# Designing an antibody against TusB

Our target is the sulfurtransferase complex subunit TusB from Shewanella.

Target sequence: MILHLIKDTPANSSALNTCLRYARKQTDSILLSGNAVNCLLQAEVLAHLADYKIYVSQEDVAARGLTRFLKQIEQVNYSEFVALSLKYDKVISW

Starting antibody Fv, numbered sequentially along each chain: VH: EVHLLESGGNLVQPGGSLRLSCAASGFDVNLYYISWVRQAPGKGLEWVSGVLFVFSRIDYADAVKGRFTITRDNSKNTLYLQMNSLRAEDTAIYYCAKDPTLVPDWDYFSWGQGTLVTVSS VL: DIQMTQSPSSLSASVGDRVTITCQASQDIGNLLAWYQQKPGKAPELRIYDASTLETGVPSRFSGSGSGTDFTFTISSLQPEDIATYYCQQEKSNPYTFGPGTKVDIK

The predicted pose of the binder on its target:
Amino acid sequence: MILHLIKDTPANSSALNTCLRYARKQTDSILLSGNAVNCLLQAEVLAHLADYKIYVSQEDVAARGLTRFLKQIEQVNYSEFVALSLKYDKVISW
Amino acid sequence: EVHLLESGGNLVQPGGSLRLSCAASGFDVNLYYISWVRQAPGKGLEWVSGVLFVFSRIDYADAVKGRFTITRDNSKNTLYLQMNSLRAEDTAIYYCAKDPTLVPDWDYFSWGQGTLVTVSS
Amino acid sequence: DIQMTQSPSSLSASVGDRVTITCQASQDIGNLLAWYQQKPGKAPELRIYDASTLETGVPSRFSGSGSGTDFTFTISSLQPEDIATYYCQQEKSNPYTFGPGTKVDIK
């Protein structure tokens, strides 16, 4: 079970696309932080995230004024991120 | 243009079943949180259920849990509310509503015009 | 479940009057509160979200304020087209409960 961390959008790096080649829908989760929280606002990118368990950084969502748009996505603050990371065998930053 | 159209409301006896349709156009029904909200005659609004299909999330209010089921037909960009074991208190206008969650568009929220369900002996 | 209350249940006011409606949540919902307007025979329409942000195209005479558990919706100068029932809705957690509504009429 792997928690995948993504901080950049596809426009700025290959991190998300590379991550999705290795991430397993049934066992892994993806945490979007930084500018990557914007990925959920783009229909093409959102369709590629289908059936993955997605988390977003609460702080990064709030800082970008996206709280209403992402209210249906589980948001985690720093302490919740620490607790979440302990549930996984590995944490990989892409 | 974003548009939602409810249909399937009818008169039905207590204990009966009915299927409501919410046909969507102008957006992909899978990518937005879509709710069913009902309003009994002369009463306020009551949230009934909601779905975000892209992440397989379906939510039901306690009053309808176990009796109502949301499904979809992707080829028609339509979701359904299957209502079983209907009771008199289920009598209402049923609206489907698009939440502006996730992919923003110029119409952040949209409601259909509603379909009337009457449960009466 | 988060319970929502509204006051008053109805009011009548003259054109040009300031109208104030309050909404109270049974627990802290931050600013995750919306205000809807429902004109007779029509579907509800969003007017305010995140407690104080006007939806696009909503006249500036509408405003909202509050956070936590206590919220206020104001029409600074009531117009004839504002005859409607107004509902608050919490958007913090499922079920996304509505207040019971406030009916606004013109004297």

Every structure and binding effect we discuss comes from computation, not from experiment.

## CDR-H2 and CDR-L3

We begin with VH F55L/VL E91I, which is predicted to be harmful. In the starting design, F55 in CDR-H2 nestles against target L46, L49, I54 and I73, while E91 in CDR-L3 forms a salt bridge with target K71. The mutant shrinks the hydrophobic side chain and removes the charge, and no reliable bound structure emerges. Either change could be responsible. The starting design remains our baseline, the best design so far.

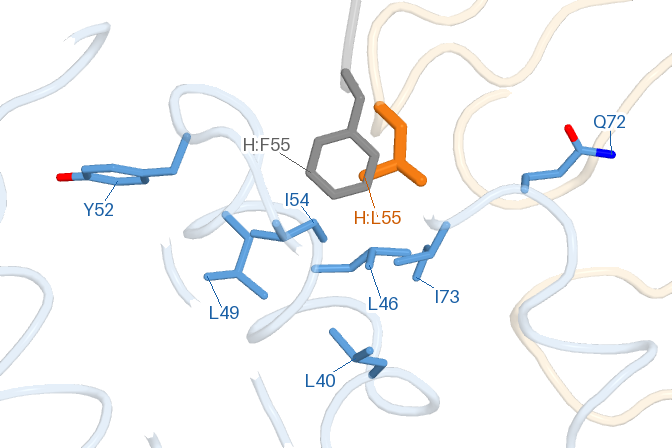
VH F55L near target L46, L49, I54 and I73, with the old side chain gray, the new one orange and target residues blue. In every panel, a dashed line is a polar contact in that particular model; the description keeps to bonds found in a majority of the models.

Next comes VH P100N/VL E91D, predicted to be helpful. Position 100 in CDR-H3 only grazes target R68 and F69, before and after. The shorter aspartate at VL 91 keeps the salt bridge to target K71 and adds a backbone hydrogen bond with that residue. VL D50 also now rests against target R68 and pairs with its charge. Acidic groups plausibly suit this basic patch, though we cannot divide the credit. Both mutations enter the baseline.

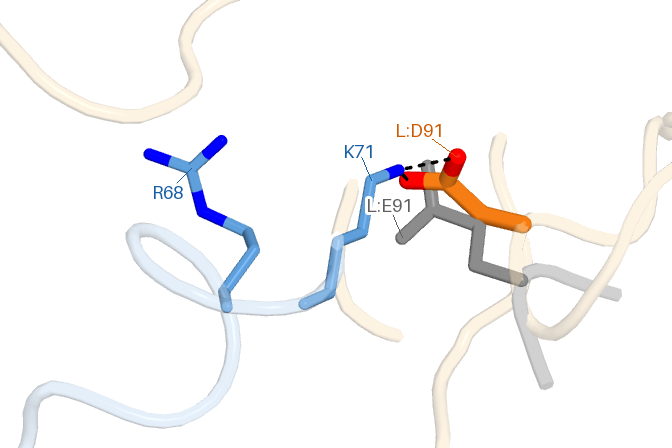
VL E91D beside target R68 and K71.

The prediction for VL Y96M is helpful as well. This CDR-L3 tyrosine donates or accepts a hydrogen bond at target Q72, whereas methionine makes no lasting contact. But look at the neighbors: VL N94 now hydrogen-bonds to Q72, and VH Y108 and VL D91 settle against target R68, although VL D50 loses its packing there. The benefit may come from this rearrangement. We carry M96 forward.

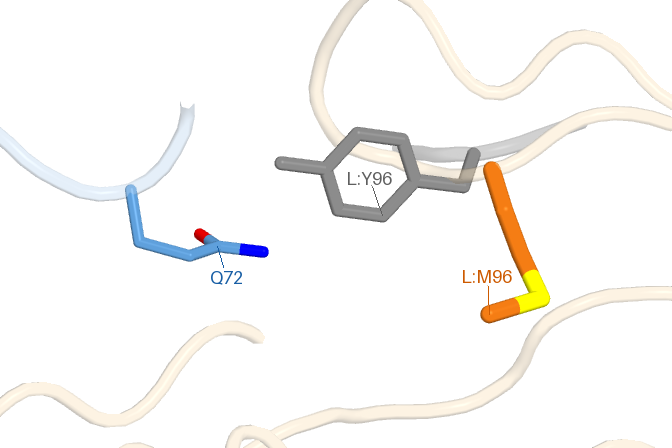
VL Y96M next to target Q72.

## Around target Q72 and L46

VH Y33N/L52Q is predicted to be very harmful. In the baseline, Y33 in CDR-H1 lies against target Q72, and L52 in CDR-H2 just brushes it. With amides at both positions, the model cannot place the antibody with confidence. Polar partners might seem natural for a glutamine, but they may be a poor substitute for a broad ring. The baseline stands.

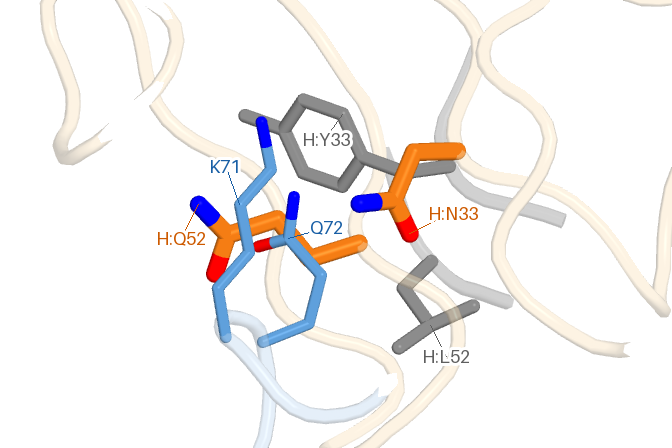
VH Y33N/L52Q, laid onto the earlier design's pose, with target K71 and Q72.

With VH L31Y/R57K, the predicted effect is helpful. At position 31 in CDR-H1, leucine touches target A43 and L46, and the larger tyrosine covers L46 and A47, a nonpolar helical surface that could suit a ring. In CDR-H2, R57 hydrogen-bonds to target Q72, including its backbone, while lysine simply leans on it. VH F55 gains contact with target L40, but VH T101 eases off target F69 and VL D91 off target R68. We keep the pair without knowing which matters more.

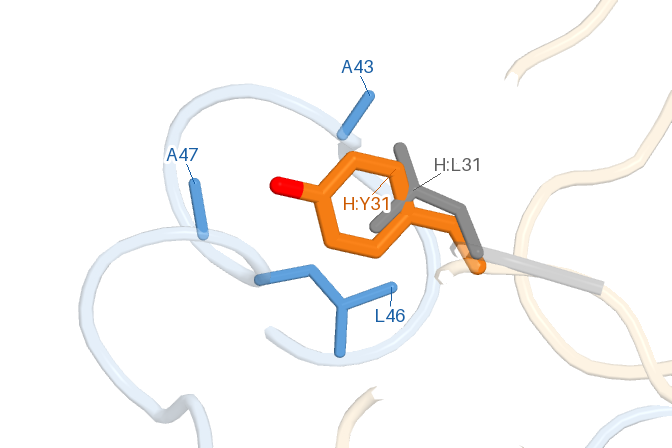
VH L31Y against target A43, L46 and A47.

VH Y33D, on its own, is predicted to be very harmful. The ring that rests on target Q72 gives way to a small, charged group, and again we have no trustworthy pose. This time position 33 is isolated. Lost packing is a likely cost, perhaps along with the penalty for taking a charge out of water. We stay with tyrosine.

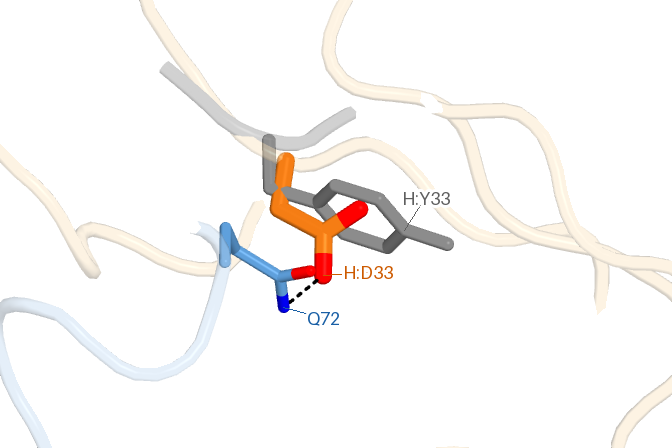
VH Y33D near target Q72.

VH N100G/Y108K, both in CDR-H3, comes out as harmful in the prediction. Glycine, like asparagine, hardly meets target R68 and F69. Y108 packs against both, however, and lysine holds on to neither. VH S56 also loses its hydrogen bond to target D51. A positive charge near R68 may be unwelcome, or glycine may loosen the loop. Neither mutation is kept.

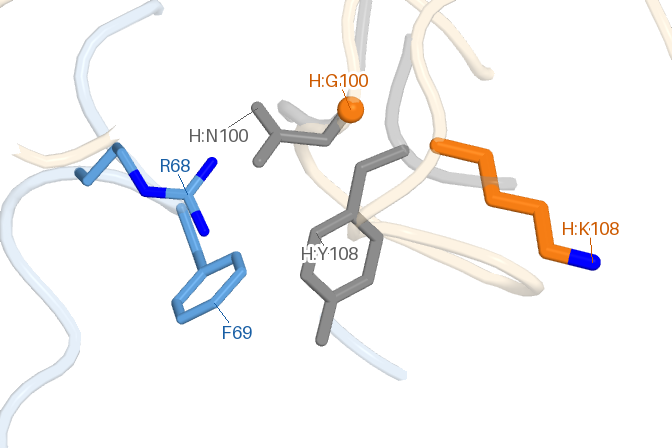
VH N100G/Y108K alongside target R68 and F69.

Now take VH Y33F/F53V, which is predicted to be helpful. Phenylalanine preserves the packing on target Q72, suggesting that the ring matters at position 33 and the hydroxyl is dispensable. In CDR-H2, F53 only skims target D51, and valine has no persistent contact. Meanwhile, VH K57 gains a hydrogen bond to Q72. These modest shifts do not tell us which mutation helps, and the pair joins the baseline.

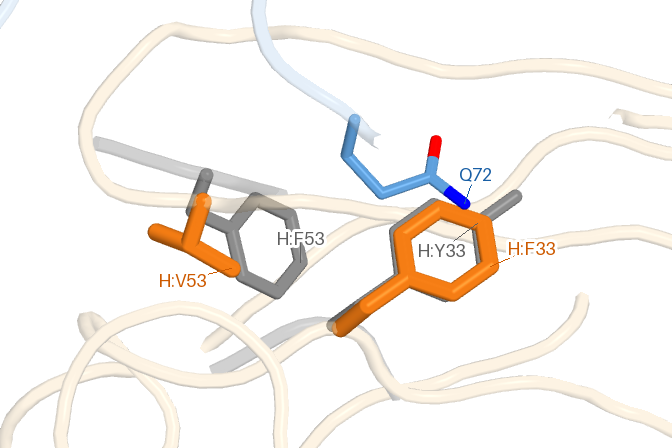
VH Y33F/F53V, shown with target Q72.

## The hydrophobic patch and CDR-H3

For VH F55M/D99I, the prediction is very harmful. Baseline F55 spans target L40, L46, L49, I54 and I73, and D99 in CDR-H3 forms a salt bridge with target K71. The mutant trades a rigid ring for a flexible chain and gives up the acid. No convincing complex results, so we cannot separate those costs, and we set it aside.

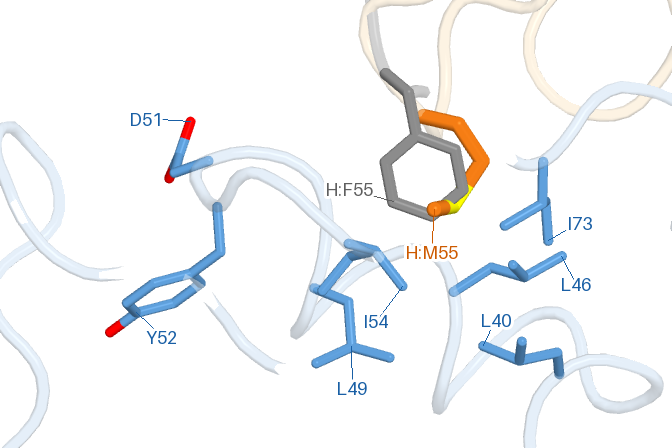
VH F55M among target L40, L46, L49, I54 and I73.

VH F55L alone is also predicted to be very harmful. Leucine still reaches target L46 and I73, but no longer L40, L49 or I54. The effect spreads along the loop: VH V54 loses its packing on target A50 and its backbone hydrogen bond to target D51, and VH S56 lets go of D51 too. So being hydrophobic is apparently not enough here. The phenyl ring seems both to fill the patch and to seat CDR-H2, and it stays.

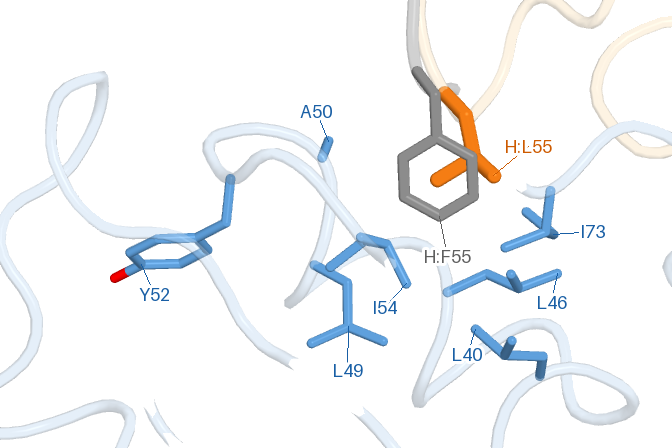
VH F55L facing target L40, L46, L49, A50, I54 and I73.

VH T101V/Y108P, in CDR-H3, is predicted to be harmful. Threonine sits only loosely against target R68, F69, K71 and Q72, whereas valine packs on K71 and Q72. Proline gives up the tyrosine's light touch on target F69. In CDR-H2, VH L52 gains packing on Q72 and VH F55 on target A50, but hydrogen bonds disappear from VH V54 and S56 to target D51, and from VH K57 to Q72. The baseline is unchanged.

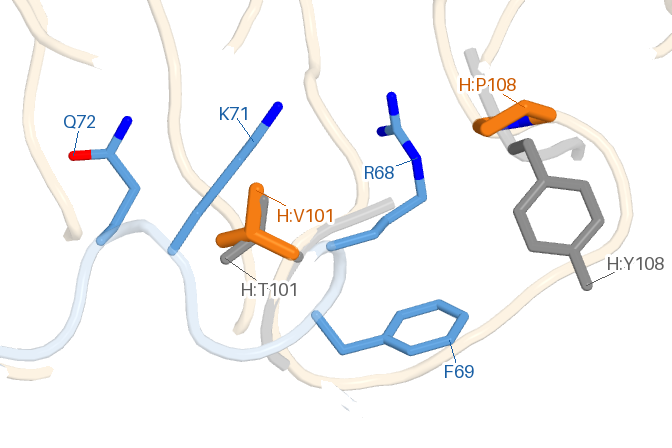
VH T101V/Y108P with target R68, F69, K71 and Q72.

VH T101V/VL M96Y is predicted to be helpful. Valine again packs on target K71 and Q72, and the restored VL tyrosine hydrogen-bonds to Q72, which methionine scarcely reaches. We see the same packing gains for VH L52 and F55 and the same lost bonds to target D51, and F55 also leaves target L40. Notice that valine appears with opposite outcomes, so its companion mutation matters. And since removing Y96 helped earlier, that tyrosine's value may depend on its surroundings. This mutant becomes the baseline.

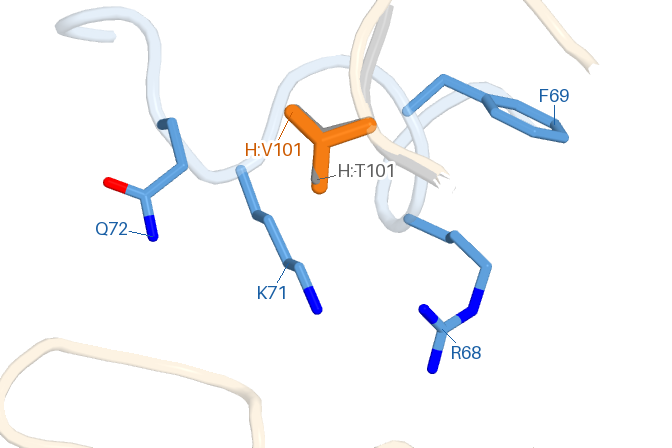
VH T101V beside target R68, F69, K71 and Q72.

## The edges of the interface

VH D107P/Y108P is predicted to be harmless, with no clear gain. Position 107 in CDR-H3 has no stable target contact as either residue. Proline at 108 gives up packing on target R68, while VH N100 picks it up, perhaps compensating. Y108 is therefore not essential in this setting, but we keep the baseline.

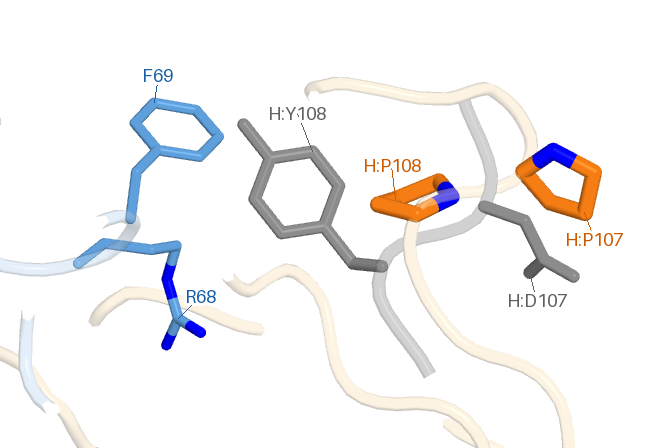
VH D107P/Y108P near target R68 and F69.

Likewise, VH K57S is predicted to be neutral. Lysine hydrogen-bonds to the backbone of target Q72, and the short serine makes no sustained contact. That bond apparently contributes little, perhaps because water can replace it. Lysine remains.

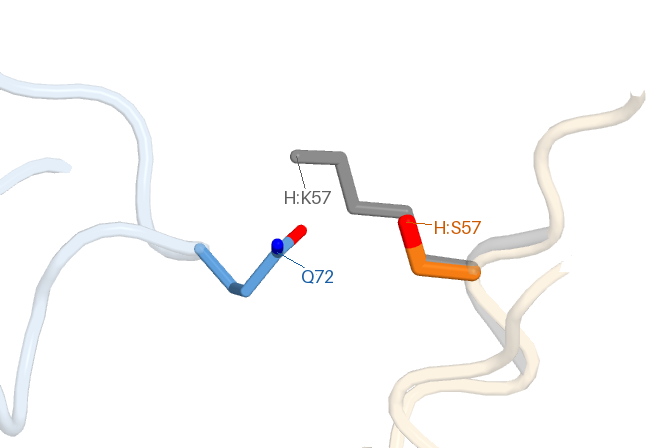
VH K57S next to target Q72.

VH Y31L/N100P, which restores two starting residues, is predicted to be harmful. Leucine touches target A43 and L46 just as tyrosine does, and proline packs on target R68 more closely than asparagine. VH V54 and S56 regain their bonds to target D51, and VH F55 returns to target L40. Against that, VH L52 slips off target Q72, F55 leaves target A50, and VH D99 loses a salt bridge to R68. That lost charge pair may matter, but the contacts do not settle it. We keep Y31 and N100.

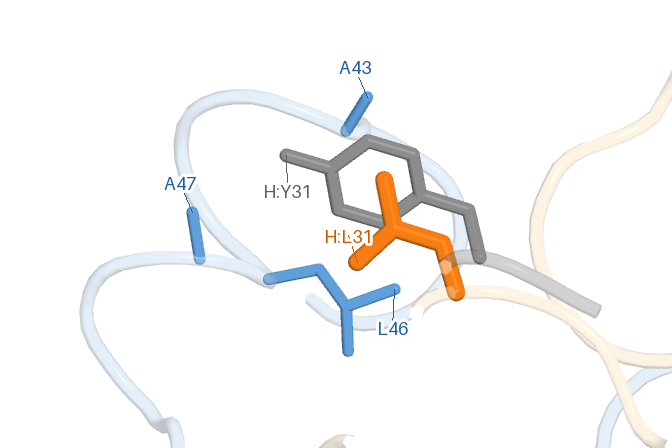
VH Y31L against target A43, L46 and A47.

## What TusB asks of a binder

Our best design carries VH L31Y/Y33F/F53V/R57K/P100N/T101V and VL E91D. It is predicted to be much better than the start, with a confidently modelled interface.

Final sequence: VH: EVHLLESGGNLVQPGGSLRLSCAASGFDVNYYFISWVRQAPGKGLEWVSGVLVVFSKIDYADAVKGRFTITRDNSKNTLYLQMNSLRAEDTAIYYCAKDNVLVPDWDYFSWGQGTLVTVSS VL: DIQMTQSPSSLSASVGDRVTITCQASQDIGNLLAWYQQKPGKAPELRIYDASTLETGVPSRFSGSGSGTDFTFTISSLQPEDIATYYCQQDKSNPYTFGPGTKVDIK

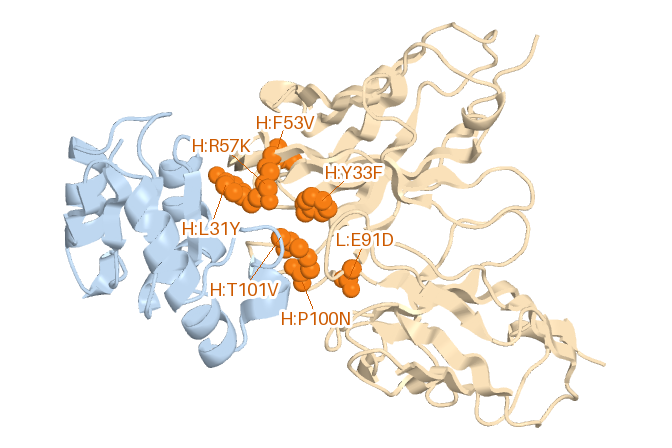
The whole final complex, with the target pale blue, the binder pale orange and side chains that differ from the start as orange spheres.

The predictions favor phenylalanine at VH 55, on the hydrophobic patch around target L46, L49, I54 and I73. VH Y31, V54, L102, V103 and P104 extend that packing, although the last four were never varied. At target Q72, they favor an aromatic ring at VH 33, accompanied in the best design by VH L52 and V101 and by hydrogen bonds from VL N94 and Y96. Opposite target R68 and K71, they favor acids: VH D99, VL D50 and VL D91, though none was tested alone.

VH 57 appears tolerant, and the hydrogen bonds to target D51 seem expendable. What the predictions warn against is replacing the ring at VH 55 with an aliphatic chain, putting a small polar or charged residue at VH 33 and, less certainly, removing acids or adding positive charge beside the target's basic patch.